An exposed stretch of protein backbone poses an awkward chemical problem. Its polar groups already hydrogen bond with water, so a binder must replace those bonds while also fitting the mix of greasy and charged side chains around them. Our target, a leucine-rich repeat domain-containing protein from Flavobacteriales, offers such a site.

Target sequence: MLNVPLQVFPEWITDVKTLKCLMIRGSDIDVIPESVIKLDKLKTFRIEDCPFDKVPDWFYKMHHLKYLGFRDTKIKCLNPGLFPKNLKQLHLDGTRFYETADFEDLKTALKGTKVY

Starting 63-residue minibinder: MKSYDLFILIDYDKGSRKTVVKAFIREGDSDSEIKLYLSGKSDDTEEVFREVKRLVEEFLRKQ

Co-folded model of the target and the binder:
């Protein structure tokens, strides 16, 4: 039997009100559901090494986040307004966006955030 | 009301085709109250994730 990674975001987790940190690395997740906004204690959110290619339009509403990571995903275009304020760290290394001329503009727009 | 912080880390290794899971709970604001609840490696990603769900739900029910 061939073991495969998670195929779909585990949405039940968005009902876990005490969740402070969620890291999923190595998955086939390609969409993040809006229900993640319910996680109002979440400080660290990293969904990495997966086919996910678009930061959702509503993501800026996750005001409690401090650490955000999308390493080794398929992201290639970003609007800086999609990120919540007050981030301490944002990881975009291993994405197509990291290689673009717009990456420096993002670092400027997210003043106070360490962008990798 | 007690404050609980839950941490869940799931990492699938393509080389071994195994899923590593770490889930732990920190009670209150004290660093000395960190509990490691589940740490293991599985060759059945869906099964280990169902086990994480069960353990998390069991913990929350006791609160």
């Amino acid at each position: 039997m061939l073991n495969v990674p998670l195929q779909v975001f585990p949405e039940w987790i968005t009902d876990v009100k005490t969740l402070k940190c969620l890291m999923i690395r190595g998955s086939d997740i390609d969409v993040i559901p809006e229900s993640v906004i319910k996680l109002d204690k979440l400080k660290t959110f990293r969904i990495e090494d997966c086919p996910f290619d678009k930061v959702p339009d509503w993501f800026y509403k996750m005001h409690h986040l401090k650490y955000l990571g999308f390493r080794d995903t398929k992201i290639k275009c970003l609007n800086p307004g999609l990120f919540p304020k007050n981030l301490k760290q944002l990881h975009l290394d291993g994405t197509r966006f990291y290689e673009t001329a717009d990456f420096e503009d993002l670092k400027t727009a997210l003043k106070g955030t360490k962008v990798y | 009301m007690k404050s609980y912080d839950l941490f869940i880390l799931i990492d699938y290794d393509k080389g071994s085709r195994k899923t590593v899971v770490k889930a732990f709970i920190r009670e209150g604001d004290s660093d000395s109250e960190i509990k490691l609840y589940l740490s293991g490696k599985s060759d059945d990603t869906e099964e280990v994730f169902r086990e994480v769900k069960r353990l998390v739900e069991e913990f929350l029910r006791k609160q």

Every structure and binding outcome here comes from a predictive model, and none is measured.

At the start, the binder's first strand pairs with the target backbone from T18 to R25, while its helix lies over target L6, P10 and W12. Each round makes one or two swaps in the working design, the best version so far.

Round 1 tries L6->R + D43->E. Binder L6 rests against target L19, and D43 grazes target N3. The predicted verdict is strongly detrimental. The model cannot place this binder with confidence, perhaps because arginine brings a charge into a greasy spot, though either swap could be responsible.

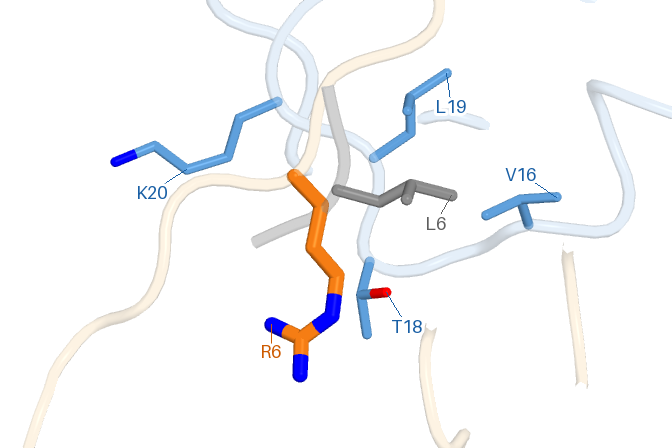
L6->R near target V16, T18, L19 and K20, with the old side chain gray, the new one orange and target residues blue. Dashes in these pictures mark polar contacts in a single prediction; the text counts only contacts that most of the models share.

Round 2 is R26->Q + V56->R. Binder R26 sits near the like-charged target K20, and V56 brushes target V16. Against the working design, the variant loses on predicted affinity. Q26 makes no lasting contact and R56 just reaches target T18. The binder shifts, gaining a salt bridge from D11 to target R25 but losing a backbone bond to target C21, which may outweigh any relief from repulsion.

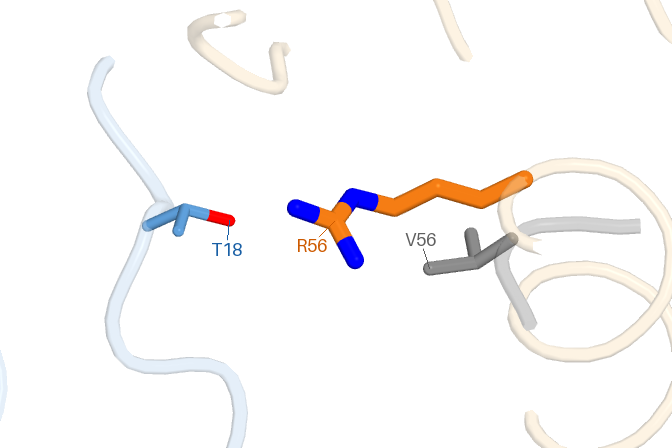
V56->R near target T18, with the old binder overlaid on the new pose.

In round 3, T19->H + K53->F replaces a threonine that skims target N3 and a lysine lying against target W12. The complex is likely looser. H19 reaches target P5 and L6, and F53 touches target W12 and V16, but binder T45 gives up its hydrogen bonds to target N3 and V4. That may be a poor trade.

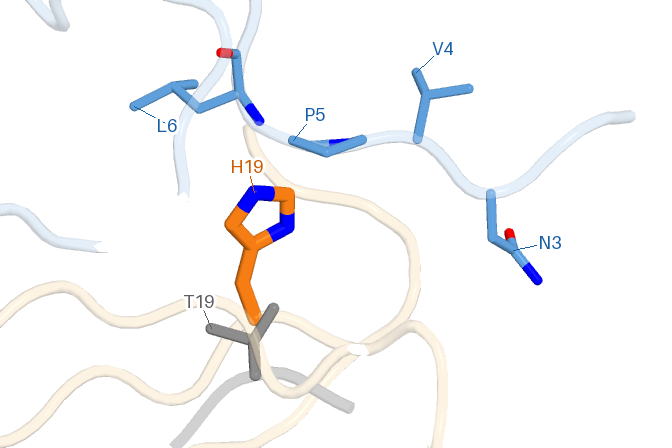
T19->H beside target N3, V4, P5 and L6.

Round 4 changes only the lysine on target W12, with K53->R. Per the model, this probably boosts affinity, and it enters the working design. The partner stays the same, but arginine's flat, charged tip may lie better against the tryptophan ring.

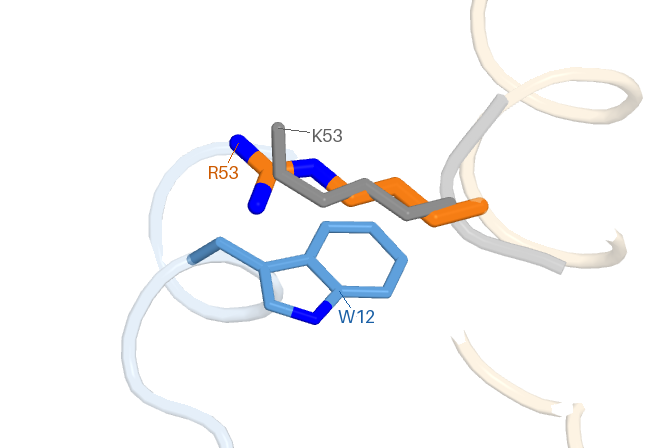
K53->R beside target W12.

Round 5 brings L9->E + V56->I. Binder L9 leans on target M23, while V56 now has no regular partner. Here predicted binding rises, and both swaps are kept. E9 only grazes M23 and I56 stays clear of the target, so contacts explain little. Glutamate might suit the positive charge of nearby target R25, or isoleucine might steady the binder's helix.

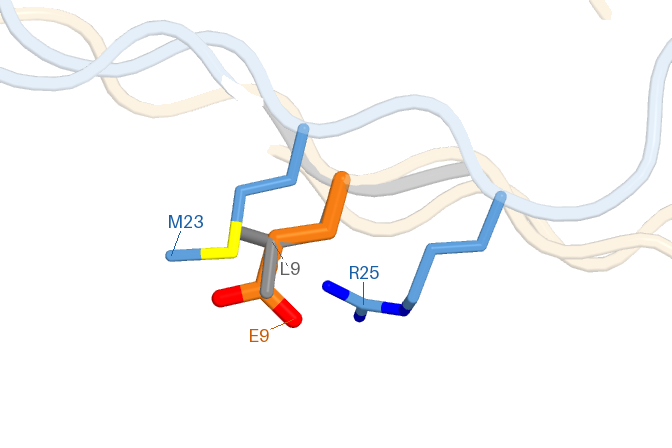
L9->E near target M23 and R25.

Round 6 tests I8->M + T45->K. Binder I8 nestles among target I13, L19 and L22, while T45 covers target P5 and L6 and bonds to the backbone of target V4. The computed verdict is inconsequential, so the working design stands. M8 exchanges target L19 for W12, and K45 preserves the threonine's contacts, suggesting some tolerance at both positions.

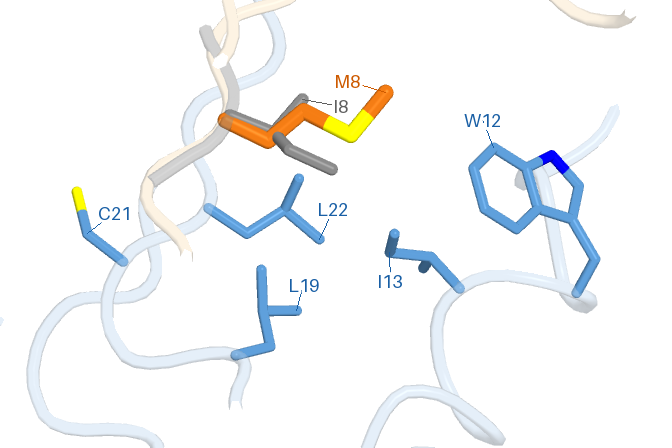
I8->M among target W12, I13, L19, C21 and L22.

Round 7, E9->D, shortens the acid that grazes target M23. The variant loses to the working design on predicted affinity, even though D9 contacts M23 and forms a salt bridge with target R25. The interface offers no explanation, but aspartate generally fits strands less well than glutamate does.

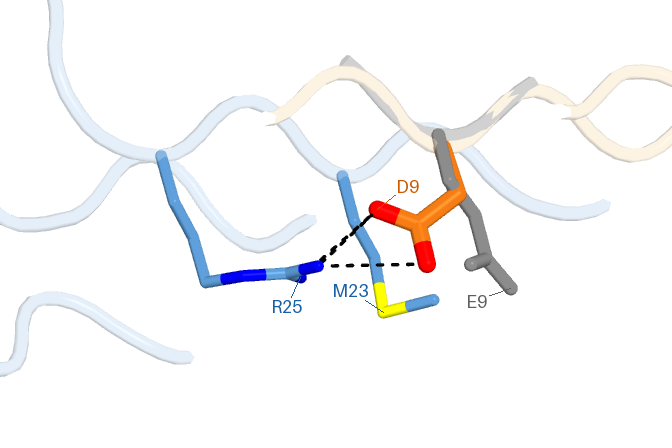
E9->D near target M23 and R25.

Round 8 pairs F49->Y + L60->E. Binder F49 sits on target P10 and W12, and L60 lightly meets target V16 and T18. The resulting complex is likely much looser. Y49 hardly reaches W12, E60 has no settled contact, and binder T45 leaves target P5 and L6. Added polarity may be unseating the helix.

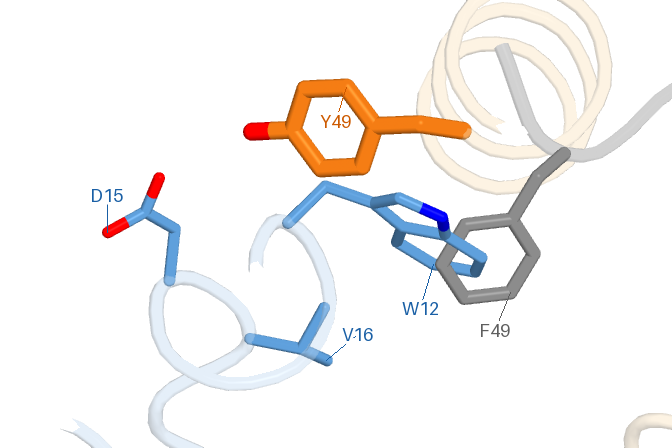
F49->Y near target W12, D15 and V16, with the old binder overlaid on the new pose.

Round 9 is L6->I + R53->I. In the working design, binder L6 touches target V16, T18 and L19, and R53 lies on target W12. The model suggests this lowers affinity. I6 keeps its backbone bonds, but its side chain meets only L19, while I53 touches target W12 and I13. Binder Y4 and D5 also lose target K41. Giving up the arginine favored in round 4 is a plausible cost.

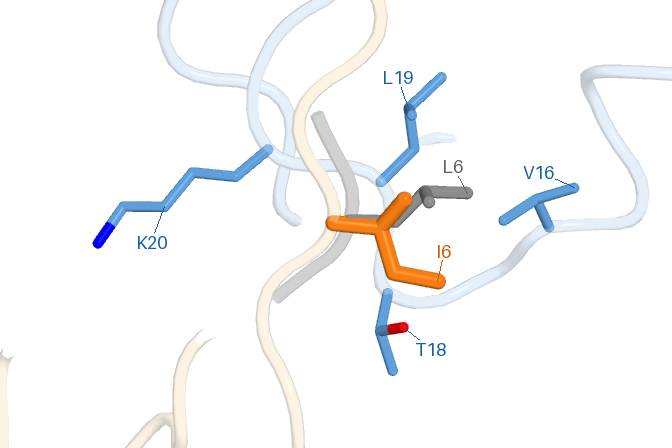
L6->I near target V16, T18, L19 and K20.

Round 10 tries Y12->L + D44->N. Binder Y12 spans target N3, V4, P5 and G26 and hydrogen bonds to the N3 backbone, while D44 touches target L2. Here computed binding falls sharply. L12 retains P5, G26 and a backbone bond to target R25, and N44 merely brushes target N3. Leucine lacks tyrosine's reach and hydroxyl, which may account for much of the loss.

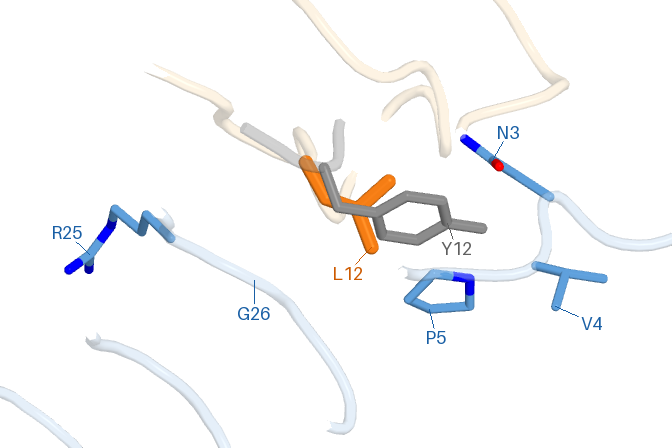
Y12->L among target N3, V4, P5, R25 and G26.

Round 11 makes I10->Y + K14->Q. Binder I10 fits against target L6 and I24, and K14 forms a salt bridge with target D49. The prediction comes back strongly detrimental. The binder moves, Y10 ends up against target G26 and S27 without its backbone bond to target M23, and Q14 loses the bridge. An oversized ring and a missing charge could both contribute.

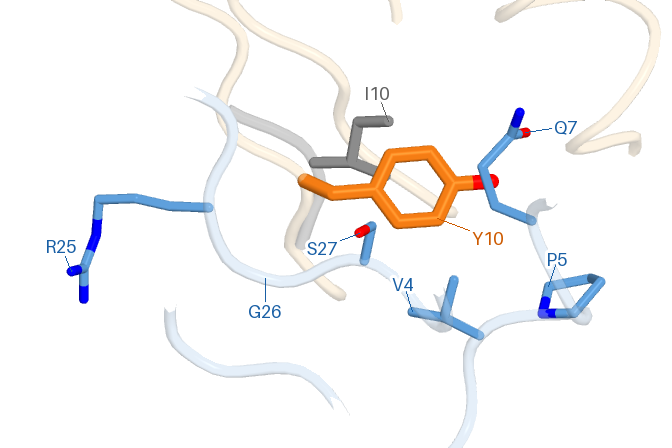
I10->Y near target V4, P5, R25, G26 and S27, with the old binder overlaid on the new pose.

Round 12, L6->M + F7->V, alters the leucine on target V16, T18 and L19 and the phenylalanine on target K20 and C21. Against the working design, it loses heavily on predicted affinity. M6 lets go of T18, V7 reaches only C21, and the binder's links to target K41 vanish. Valine may be too small to cover the lysine's hydrocarbon stem.

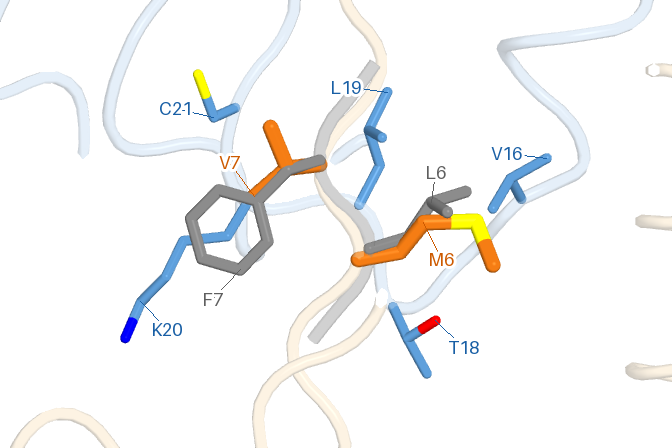
L6->M + F7->V beside target V16, T18, L19, K20 and C21.

Round 13 is Y4->D + I10->V. Binder Y4 bonds through its backbone to target K41, and I10 touches target L6 and I24. This complex is likely far looser. D4 only skims target T18 and K41, while V10 keeps I24 but no longer reaches target L6. Valine may underfill that space, and aspartate may weaken the start of the strand.

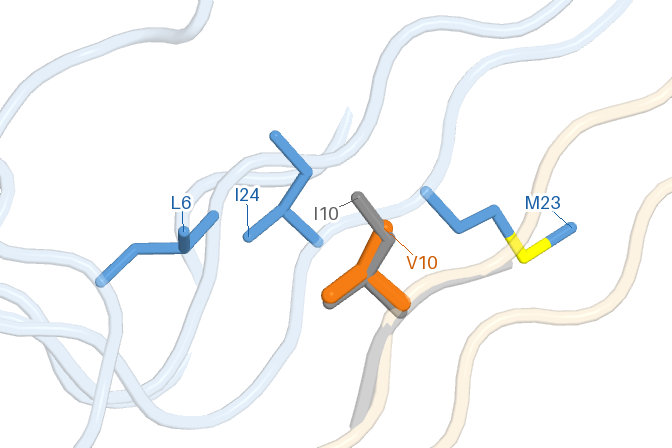
I10->V near target L6, M23 and I24.

Round 14 enlarges two loop residues with S3->Y + D44->W. Binder S3 grazes target K41, and D44 rests on target L2. According to the model, affinity probably drops steeply. Y3 still makes only glancing contact, and W44 settles on target P5 and L6. Binder E9 gains a bridge to target R25, but Y4 and D5 lose K41, so the bulk may be disturbing the fit.

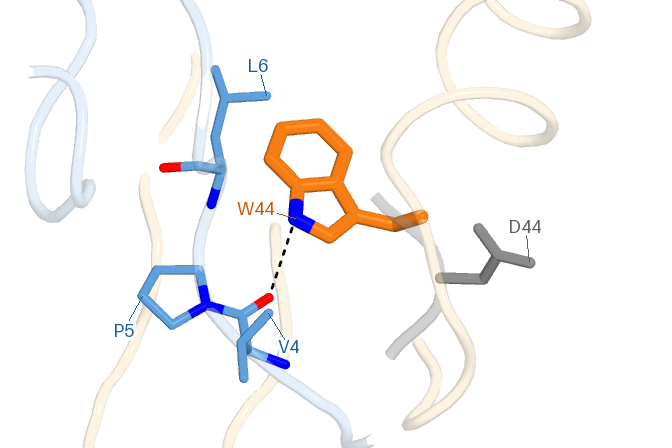
D44->W beside target V4, P5 and L6.

Round 15 tests D5->Y + F49->Y. Binder D5 forms salt bridges with target K20 and K41, and F49 contacts target P10 and W12. Here predicted binding declines. Y5 touches K20 but cannot form either bridge, and Y49 trades W12 for target L6. Both variants with Y49 weaken its contact with W12, hinting that the hydroxyl fits poorly.

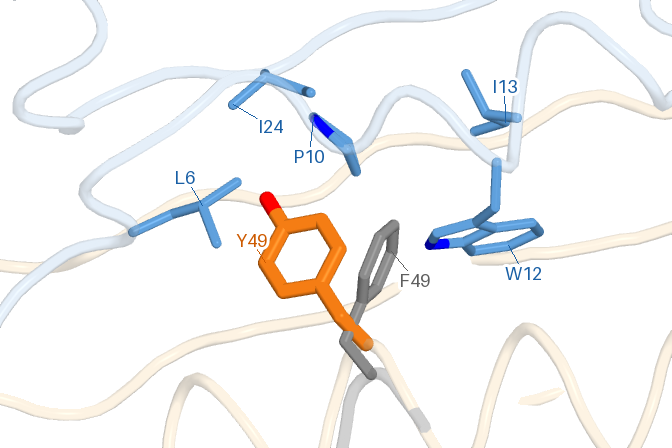
F49->Y among target L6, P10, W12, I13 and I24.

Round 16 combines Y4->F + F7->V, changing the residue bonded to target K41 and the ring over target K20 and C21. The model judges it severely detrimental. F4 only brushes target T18, V7 again misses K20, and binder L6 loses its backbone bond to T18. Valine at position 7 is a shared suspect with round 12, although it is never tested alone.

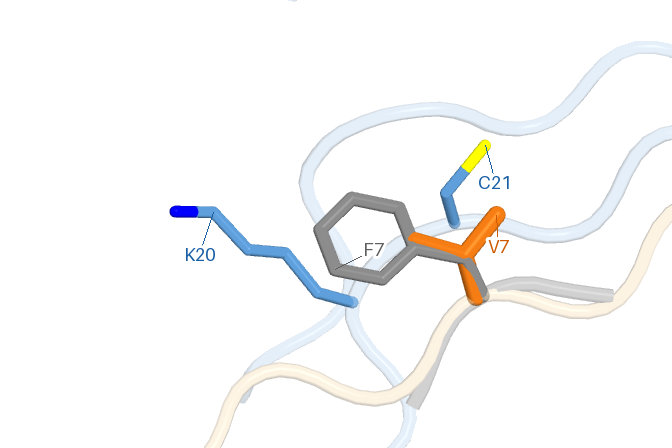
F7->V beside target K20 and C21.

Round 17 tries I8->L + K14->R. Binder I8 touches target I13, L19 and L22, and K14 pairs with target D49. This variant beats the working design on predicted affinity, and both swaps carry forward. L8 keeps I13 and L22. R14 keeps the salt bridge and adds hydrogen bonds to the backbone of target S27 and D49. Arginine's extra hydrogen bond donors offer a plausible reason, though leucine may contribute too.

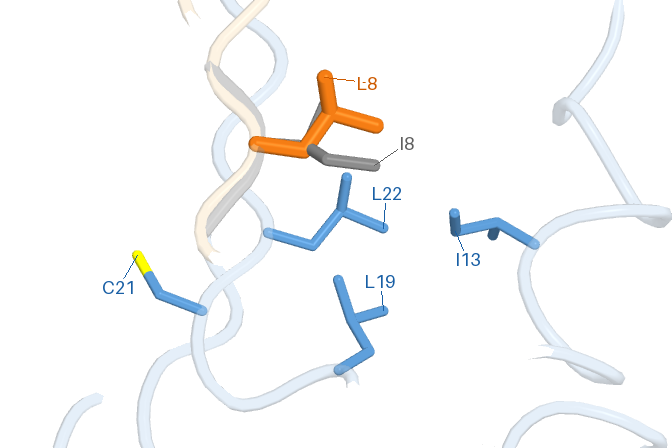
I8->L among target I13, L19, C21 and L22.

Round 18 is D5->E + L6->F. Binder D5 bridges target K20 and K41, and the L6 side chain now touches just target L19. The complex is likely looser than with the working design. F6 adds target V16 and T18, but E5 loses K41, and binder I10 comes away from target L6 and I24. A larger ring may gain local contact at the expense of the fit farther along.

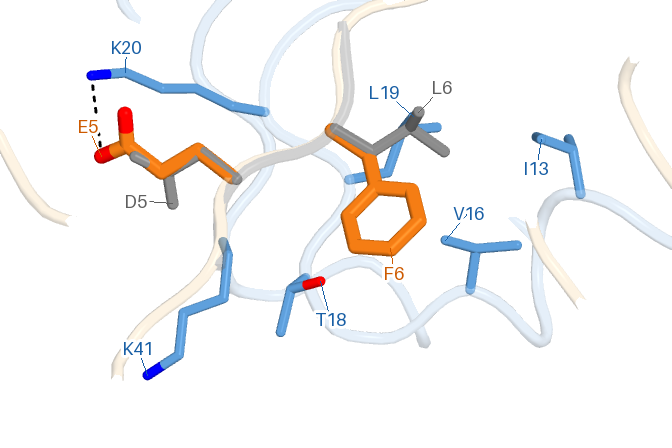
D5->E + L6->F near target I13, V16, T18, L19, K20 and K41.

Round 19 shrinks that same leucine on target L19 with L6->V. Per the model, affinity probably does not change, and leucine stays. V6 touches target V16 and L19 and retains the backbone bonds to target T18, K20 and C21, so a compact hydrophobic side chain seems sufficient.

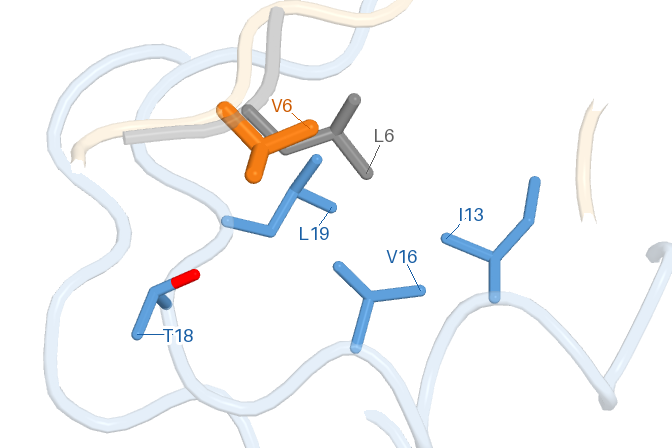
L6->V near target I13, V16, T18 and L19.

The overall best is the round 17 design, carrying I8->L + L9->E + K14->R + K53->R + V56->I. It has a confidently modelled interface and is predicted to bind far better than the starting design.

Final sequence: MKSYDLFLEIDYDRGSRKTVVKAFIREGDSDSEIKLYLSGKSDDTEEVFREVRRLIEEFLRKQ

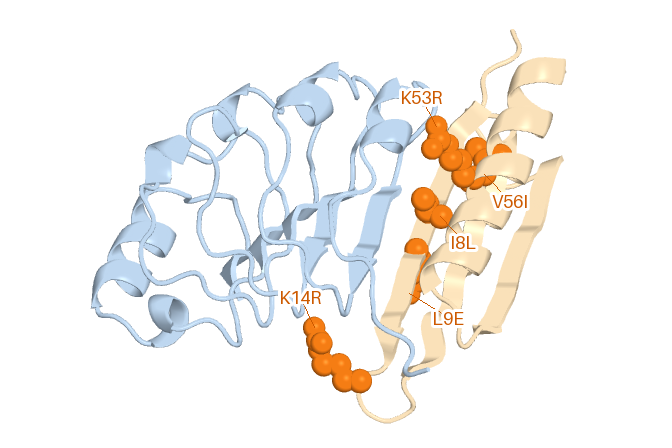
The final complex, with the target pale blue, the binder pale orange and side chains that differ from the start as orange spheres.

For this target, the predictions favor a binder strand that pairs with the backbone from T18 to R25 and carries well-fitted hydrophobic side chains. That means leucine or valine at binder position 6, phenylalanine at 7, leucine at 8 and isoleucine at 10, with Y12 reaching the target's N-terminal loop. On the helix, they favor T45 against that same loop, with F49 and R53 on target W12. Around the edges, they favor binder D5 between target K20 and K41, R14 against target D49, and glutamate over aspartate at position 9.

The changes to avoid are less certain, because most come in pairs. The predictions lean against charge at binder position 6, shrinking positions 7, 10 or 12, tyrosine at 10 or 49, and bulky rings in the loops at 3 and 44. They also caution against chasing a new contact or salt bridge for its own sake, since several variants gain one and still lose predicted affinity.